Substitutions in a minibinder against an RNA-binding S4 domain-containing protein

The target is an RNA-binding S4 domain-containing protein from Heyndrickxia.

Target sequence: MNVLDLSWNLVEQSMEKVITRYCKNCGKTVEFKDSLIRRHNSNGKNIYRYAIFKCPKDHTWNQKLSIYKAYTEHAKVREELIAIENDNKYSLQIESLREQGYTQIRIKINQAYGAVRLDKMLAESLKGWSRTEIVKKIKNNEIQVNDKVCKPSQKLIKSDNITVIIT

Starting minibinder sequence: NELRRQLREREARLERKIRLAEEMIRDLKIELRDAERELEEDPGLSGEERAELEEDIEIIKQEIRQLEFALAINKQNLENTRRNLQ

Predicted complex (target, then binder):
Amino acid sequence: MNVLDLSWNLVEQSMEKVITRYCKNCGKTVEFKDSLIRRHNSNGKNIYRYAIFKCPKDHTWNQKLSIYKAYTEHAKVREELIAIENDNKYSLQIESLREQGYTQIRIKINQAYGAVRLDKMLAESLKGWSRTEIVKKIKNNEIQVNDKVCKPSQKLIKSDNITVIIT
Amino acid sequence: NELRRQLREREARLERKIRLAEEMIRDLKIELRDAERELEEDPGLSGEERAELEEDIEIIKQEIRQLEFALAINKQNLENTRRNLQ
């Protein structure tokens, strides 16, 4: 038996940004959602970066995000540095691992921040298996969490051990 | 092999991100101190200018907190990446 042992940290990053604010045009407090549009304005001293939020009727509110003395490549670097690169984003090629003689992949979750689903996490990293095939293997007990039967929707927590049979 | 190549590339990216984040946090803390001193010591600020400077100070503080959070996580991820390379 040849086992590939990995340790992963997982951080849930797919959080929709919503802010509750009074909308002058709606005349009431509503939920504004981040449109992902970004704009820059200068007041002559500083350059400000804004996130454009939209209410349900597409009225806008601009949230001040960042301040720069000059608009530079540094705005892109700052955003890159705030982004977190999860451990499940590098690819595990199942056929290649089989050719190397591996019969199992074992993943220990060292840290888990937020609610990350087992099926989604595996679908992002296991290449050679479709999402449907991953779900089938979970249901067939070929993928287990803590050596037990599990659901595709199972939320992963710190200290979970995931075993994936790849023979 | 391909997995080790990906892990080595990830290790290098994380090392660079950590160095740059530490440097940027240091620079932002200097900017924060300068802004706080201007707020305290500039007698020529209008009420409107003072309010704008106060808002800017809060934005800089938020940026520092965001970078510090990402830095802490990226340091943990670097440790994990090195563990996976063993």

All structures and binding effects described here are inferred by computation, not observed in experiments.

1. The Gln76→Thr variant is set against its parent, the starting design, and its predicted binding is indistinguishable. In the binder's second helix, Gln76 hydrogen-bonds to target Tyr113 and, through its own backbone, to target Asn9. The shorter threonine keeps a bond to Asn9 but gives up Tyr113, which suggests that the latter bond contributes little. The parent is retained.

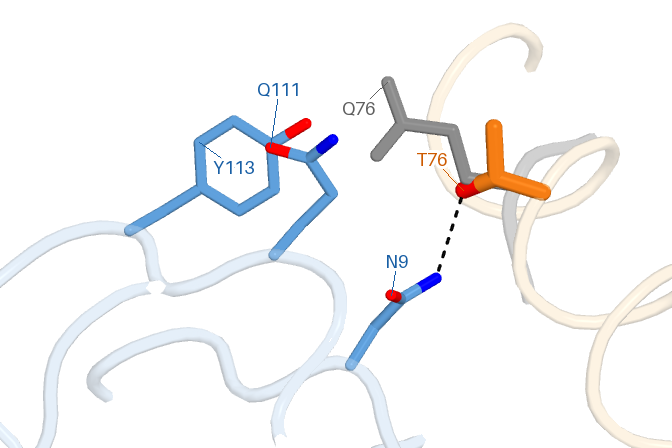
Gln76→Thr near target Asn9, Gln111 and Tyr113, with the old side chain in gray, the new one in orange and target residues in blue. Dashes in these pictures mark polar contacts in a single prediction; the description keeps to bonds found in a majority of the models.

2. Asn84→Arg is predicted to bind more loosely than the parent. Near the end of the second helix, Asn84 rests against target Leu6 and Ser7 and hydrogen-bonds to the Ser7 backbone and to Tyr90. Arginine only grazes Leu6. Binder Phe69 gains contact with target Tyr113, but binder Leu3 and Leu7 both lose target Tyr90. A short amide probably fits beside this target strand better than a long, charged chain, and Asn84 stays.

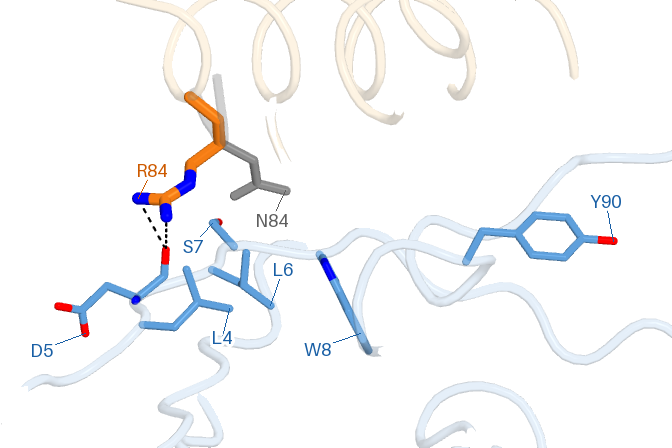
Asn84→Arg beside target Leu6, Ser7 and Tyr90.

3. Once Gln6→Tyr is in the sequence, predicted affinity is about unchanged. In the first helix, Gln6 lies against target Tyr90 and hydrogen-bonds to Ser91. Tyrosine keeps the Tyr90 contact and bonds to target Glu85 instead, while binder Leu7 and Arg10 slip off Tyr90. The gains and losses along this target loop appear to cancel, and the substitution is not kept.

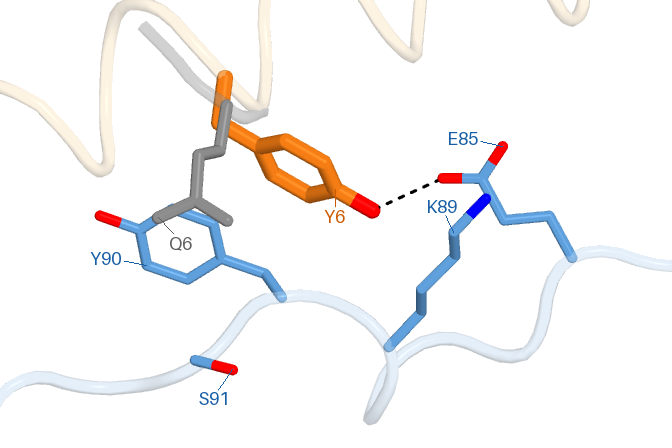
Gln6→Tyr near target Glu85, Tyr90 and Ser91.

4. Compared with the parent, Asp56→Val shows much the same modelled binding. Asp56, in the second helix, forms a salt bridge with target Lys64, hydrogen-bonds to Tyr48 and touches Ile67. Valine can make neither polar interaction and keeps only the Ile67 contact. Exposed polar pairs often gain little over their interactions with water, which may explain the tolerance. The parent stands.

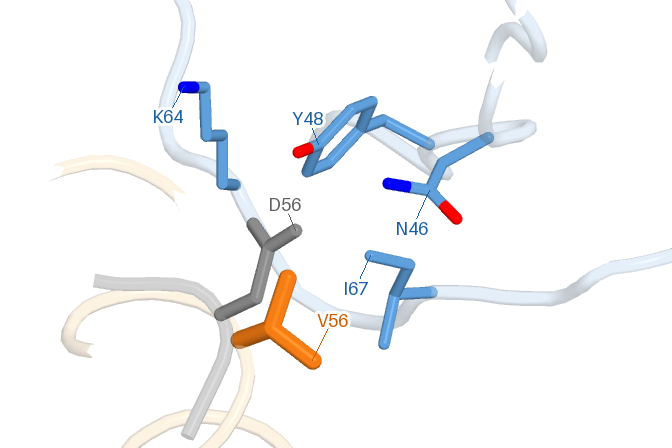
Asp56→Val among target Tyr48, Lys64 and Ile67.

5. Arg83→Glu is expected to bind about as tightly as the parent. Either side chain, near the end of the second helix, merely brushes target Ser7 and Asn110, although the variant loses the bond from the binder's Gln76 backbone to target Asn9. Tolerance of a charge reversal suggests a peripheral position. Arg83 remains.

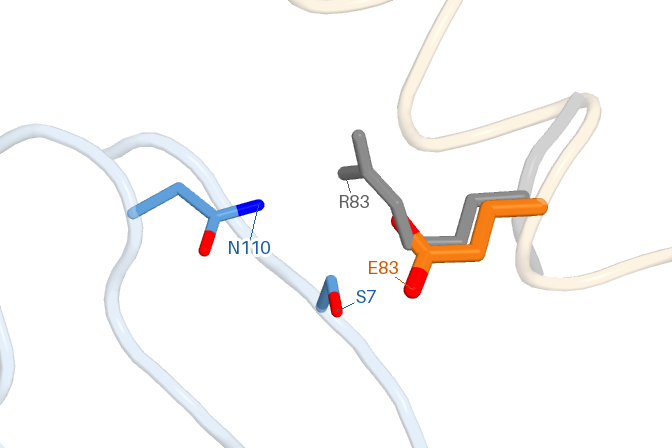
Arg83→Glu near target Ser7 and Asn110.

6. With Asp56→Ser in place, computed affinity again stays about level. The small serine gives up aspartate's interactions with target Tyr48 and Lys64 and scarcely reaches Ile67. The salt bridge from binder Glu38 to target Lys45 also disappears. Together with the valine result, this implies that position 56 needs neither a charge nor close packing. The parent is unchanged.

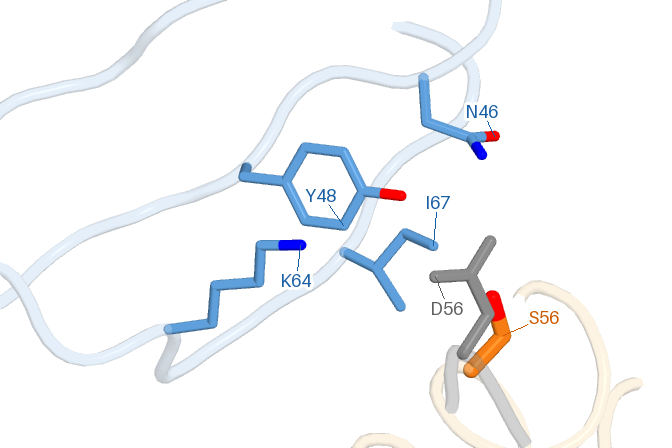
Asp56→Ser among target Tyr48, Lys64 and Ile67.

7. Set beside the parent, the Gln76→Glu variant is comparable in predicted binding. Glutamate has nearly the shape of glutamine and preserves both the hydrogen bond to target Tyr113 and the backbone bond to Asn9. Nearby, binder Asn80 trades its bond to target Asn9 for one to the Ser7 backbone. The added charge brings no evident benefit and is not adopted.

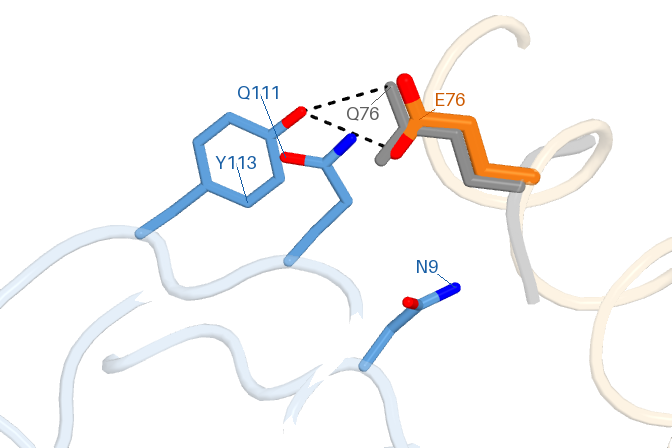
Gln76→Glu near target Asn9, Gln111 and Tyr113.

8. Asn74→Tyr is predicted to bind more tightly than the parent. From the second helix, Asn74 makes only glancing contact with target Leu81, Ala83, Ile84 and Glu85. The larger tyrosine lies against Leu81, Ile84 and Asp87 and hydrogen-bonds to the Leu81 backbone. Binder Arg10, Arg13 and Lys17 also form new interactions with target Asp87, while binder Leu3 and Gln6 release Tyr90. The ring probably fills an underused space where a target helix gives way to a loop, covering nonpolar side chains while supplying a hydroxyl for bonding. This variant becomes the parent.

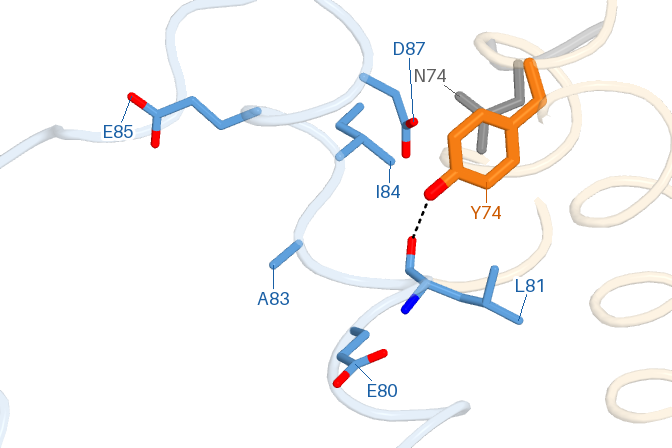
Asn74→Tyr beside target Leu81, Ile84 and Asp87.

9. When Gln76→Tyr is added to the new parent, expected affinity is about the same. The hydrogen bond to target Tyr113 gives way to one from the binder backbone to target Asn9, and binder Glu38 loses its salt bridge to target Lys45. Threonine, glutamate and tyrosine are all tolerated here, so side-chain identity seems to matter little. Gln76 is kept.

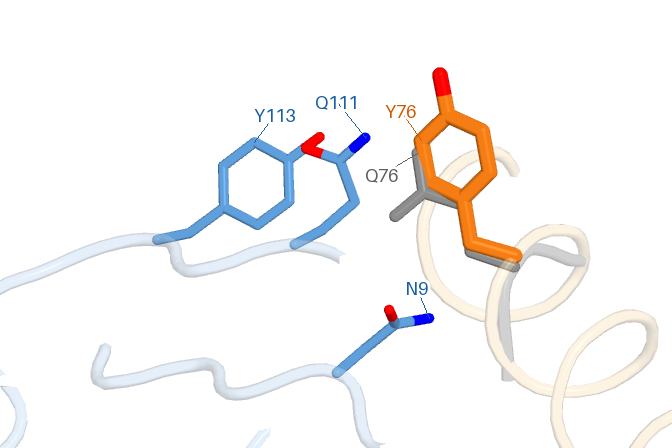
Gln76→Tyr near target Asn9, Gln111 and Tyr113.

10. Measured against the parent in the model, Arg10→Trp shows no clear difference in binding. Arg10, in the first helix, bonds to the backbone of target Asp87 and leans on Tyr90. Tryptophan lies against Glu85 and hydrogen-bonds to Asp87. Binder Leu3 and Leu7 regain target Tyr90, but binder Arg13 and Lys17 lose their salt bridges to Asp87. The exchange appears roughly even, and the parent is retained.

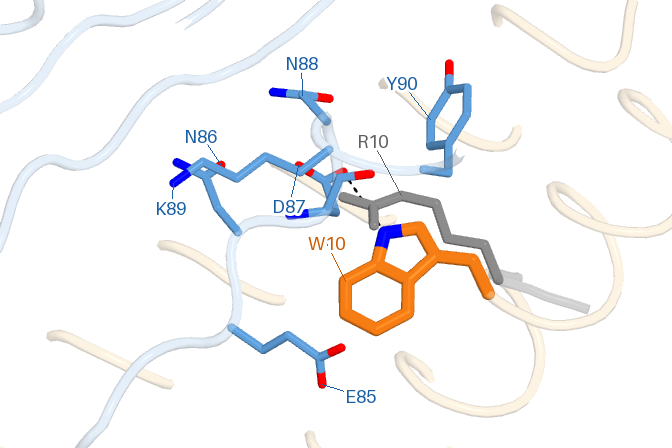
Arg10→Trp along target Glu85, Asp87 and Tyr90.

11. Ile73→Glu is predicted to bind far more weakly than the parent. Ile73, in the second helix, sits in a hydrophobic cluster with target Val11, Ile84 and Tyr113. In the variant the whole binder shifts, and glutamate instead meets target Trp8 and Asn9, bonding to the Asn9 backbone and to Tyr90. New contacts form elsewhere, but binder Leu3 loses target Leu4, and binder Arg10 and Arg13 lose their bonds to target Asp87. The likely cause is the cost of stripping water from a carboxylate in a nonpolar site. The substitution is discarded.

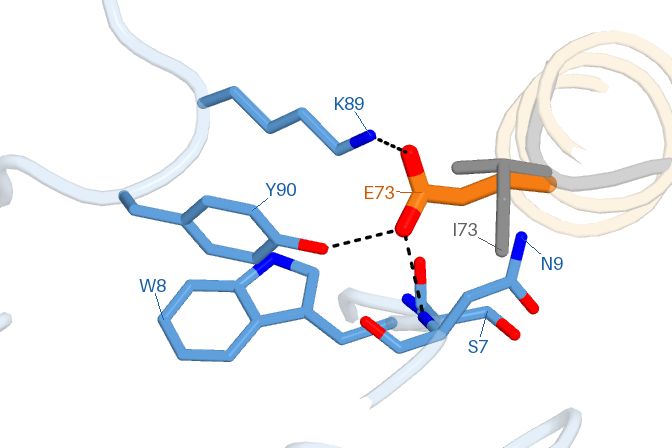
Ile73→Glu near target Trp8, Asn9 and Tyr90, with the old binder superimposed on the new pose.

12. Once Arg10→Phe is introduced, predicted affinity is little changed. Phenylalanine rests against target Asp87 and Tyr90 but cannot make arginine's hydrogen bond. As with tryptophan, the salt bridges from binder Arg13 and Lys17 to Asp87 disappear and binder Leu7 regains Tyr90. Aromatic packing seems able to replace this polar network without surpassing it, so Arg10 stays.

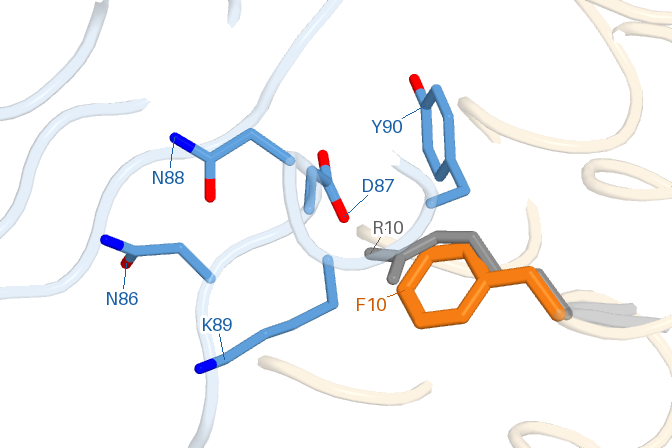
Arg10→Phe beside target Asp87 and Tyr90.

13. The Leu3→Glu variant is compared with the parent, and its predicted binding is far inferior. At the start of the first helix, Leu3 nestles against target Leu4. Glutamate finds no stable partner, and binder Asn84 also loses contact with target Leu6. The leucine may secure both ends of the binder against this nonpolar stretch of the target, although the few lost contacts do not fully explain so large an effect. Leu3 is kept.

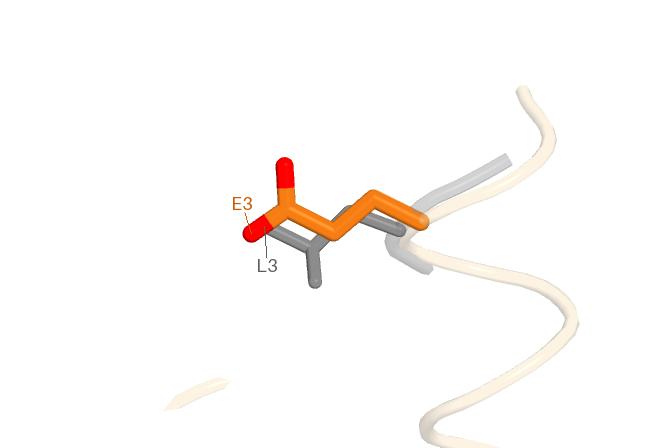
Leu3→Glu, with the old binder superimposed on the new pose.

14. Glu63→Ile is expected to bind more tightly than the parent. In the second helix, Glu63 forms a salt bridge with target Arg78 and hydrogen-bonds to Ser66 and the Ile67 backbone. Isoleucine gives up these bonds and simply fits against Ser66 and Arg78. Elsewhere, binder Arg10 gains a bond to the target Lys89 backbone, while binder Leu28 and Glu38 lose target Arg78 and Lys45, respectively. Arginine has a hydrocarbon stem, and covering it with isoleucine may be more favorable than partly burying a carboxylate. This variant becomes the parent.

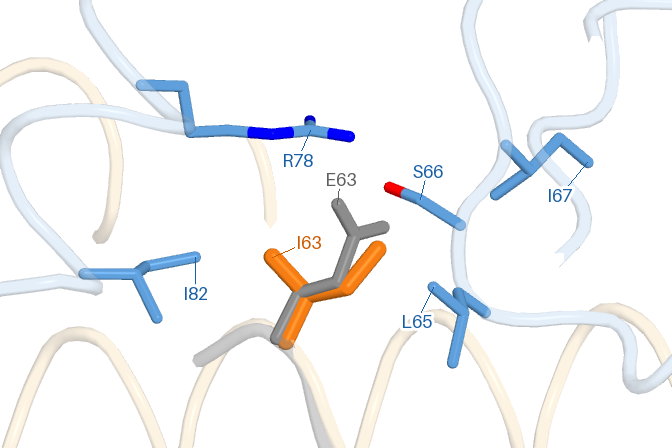
Glu63→Ile among target Ser66, Ile67 and Arg78.

15. With Ile59→Val in the sequence, modelled affinity stays about the same. Valine is a methylene group smaller but touches the same target residues from the second helix: Lys64, Ser66 and Ile67. Binder Asp56 regains its salt bridge to Lys64, while binder Glu55 no longer lies against that lysine. Either branched side chain appears sufficient to cover this strand, and the parent is retained.

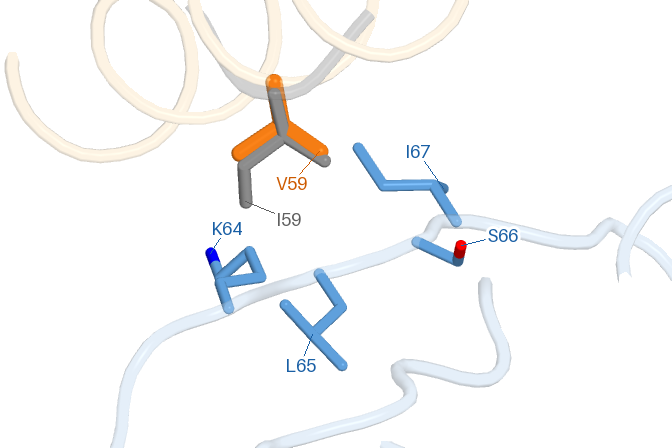
Ile59→Val against target Lys64, Ser66 and Ile67.

16. Set against the parent, Arg83→Gln is indistinguishable in predicted binding. Arginine skims target Ser7 and Asn110, and glutamine skims only Ser7, while binder Asn1 gains a hydrogen bond to target Gln100. Positive, negative and neutral side chains thus fare alike here, as expected at the rim of an interface. The substitution is not carried forward.

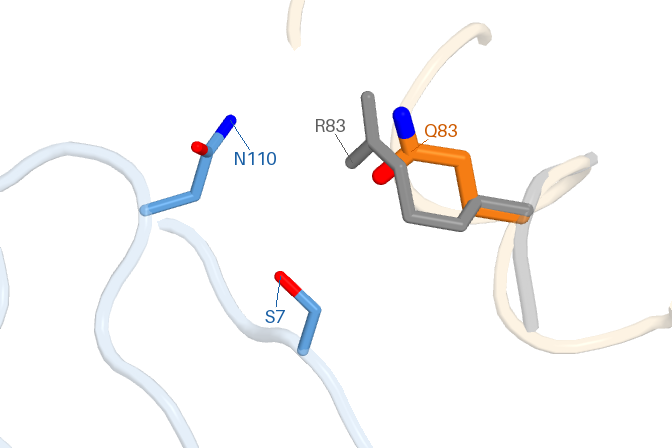
Arg83→Gln near target Ser7 and Asn110.

The best design carries Asn74→Tyr and Glu63→Ile. It is predicted to bind far better than the starting design, and its interface is modelled with confidence.

Final sequence: NELRRQLREREARLERKIRLAEEMIRDLKIELRDAERELEEDPGLSGEERAELEEDIEIIKQIIRQLEFALAIYKQNLENTRRNLQ

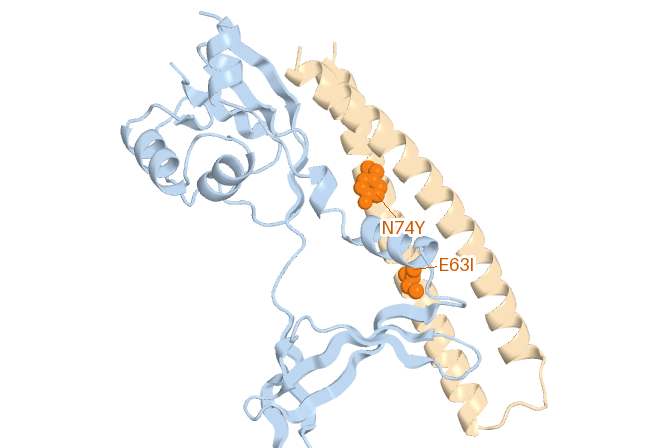
The final complex, with the target in pale blue, the binder in pale orange and the side chains that differ from the start as orange spheres.

For this target, the predictions favor a binder that covers its nonpolar patches. Binder Ile73 belongs against target Val11, Ile84 and Tyr113, and binder Leu3 against target Leu4. Position 74 is better served by tyrosine than by asparagine, apparently because it both covers target Leu81 and Ile84 and bonds to the backbone. Position 63 favors isoleucine over glutamate, even opposite the positively charged target Arg78. Position 84 favors a compact asparagine that bonds to the backbone of target Ser7.

Other binder positions are more permissive. Position 59 accepts isoleucine or valine, position 10 accepts arginine or an aromatic ring, and none of the substitutions at 6, 56, 76 or 83 clearly changes predicted binding. The predictions argue against an acidic side chain at position 3 or 73, against arginine at 84, and against preserving a salt bridge on the assumption that it must outweigh a good nonpolar fit.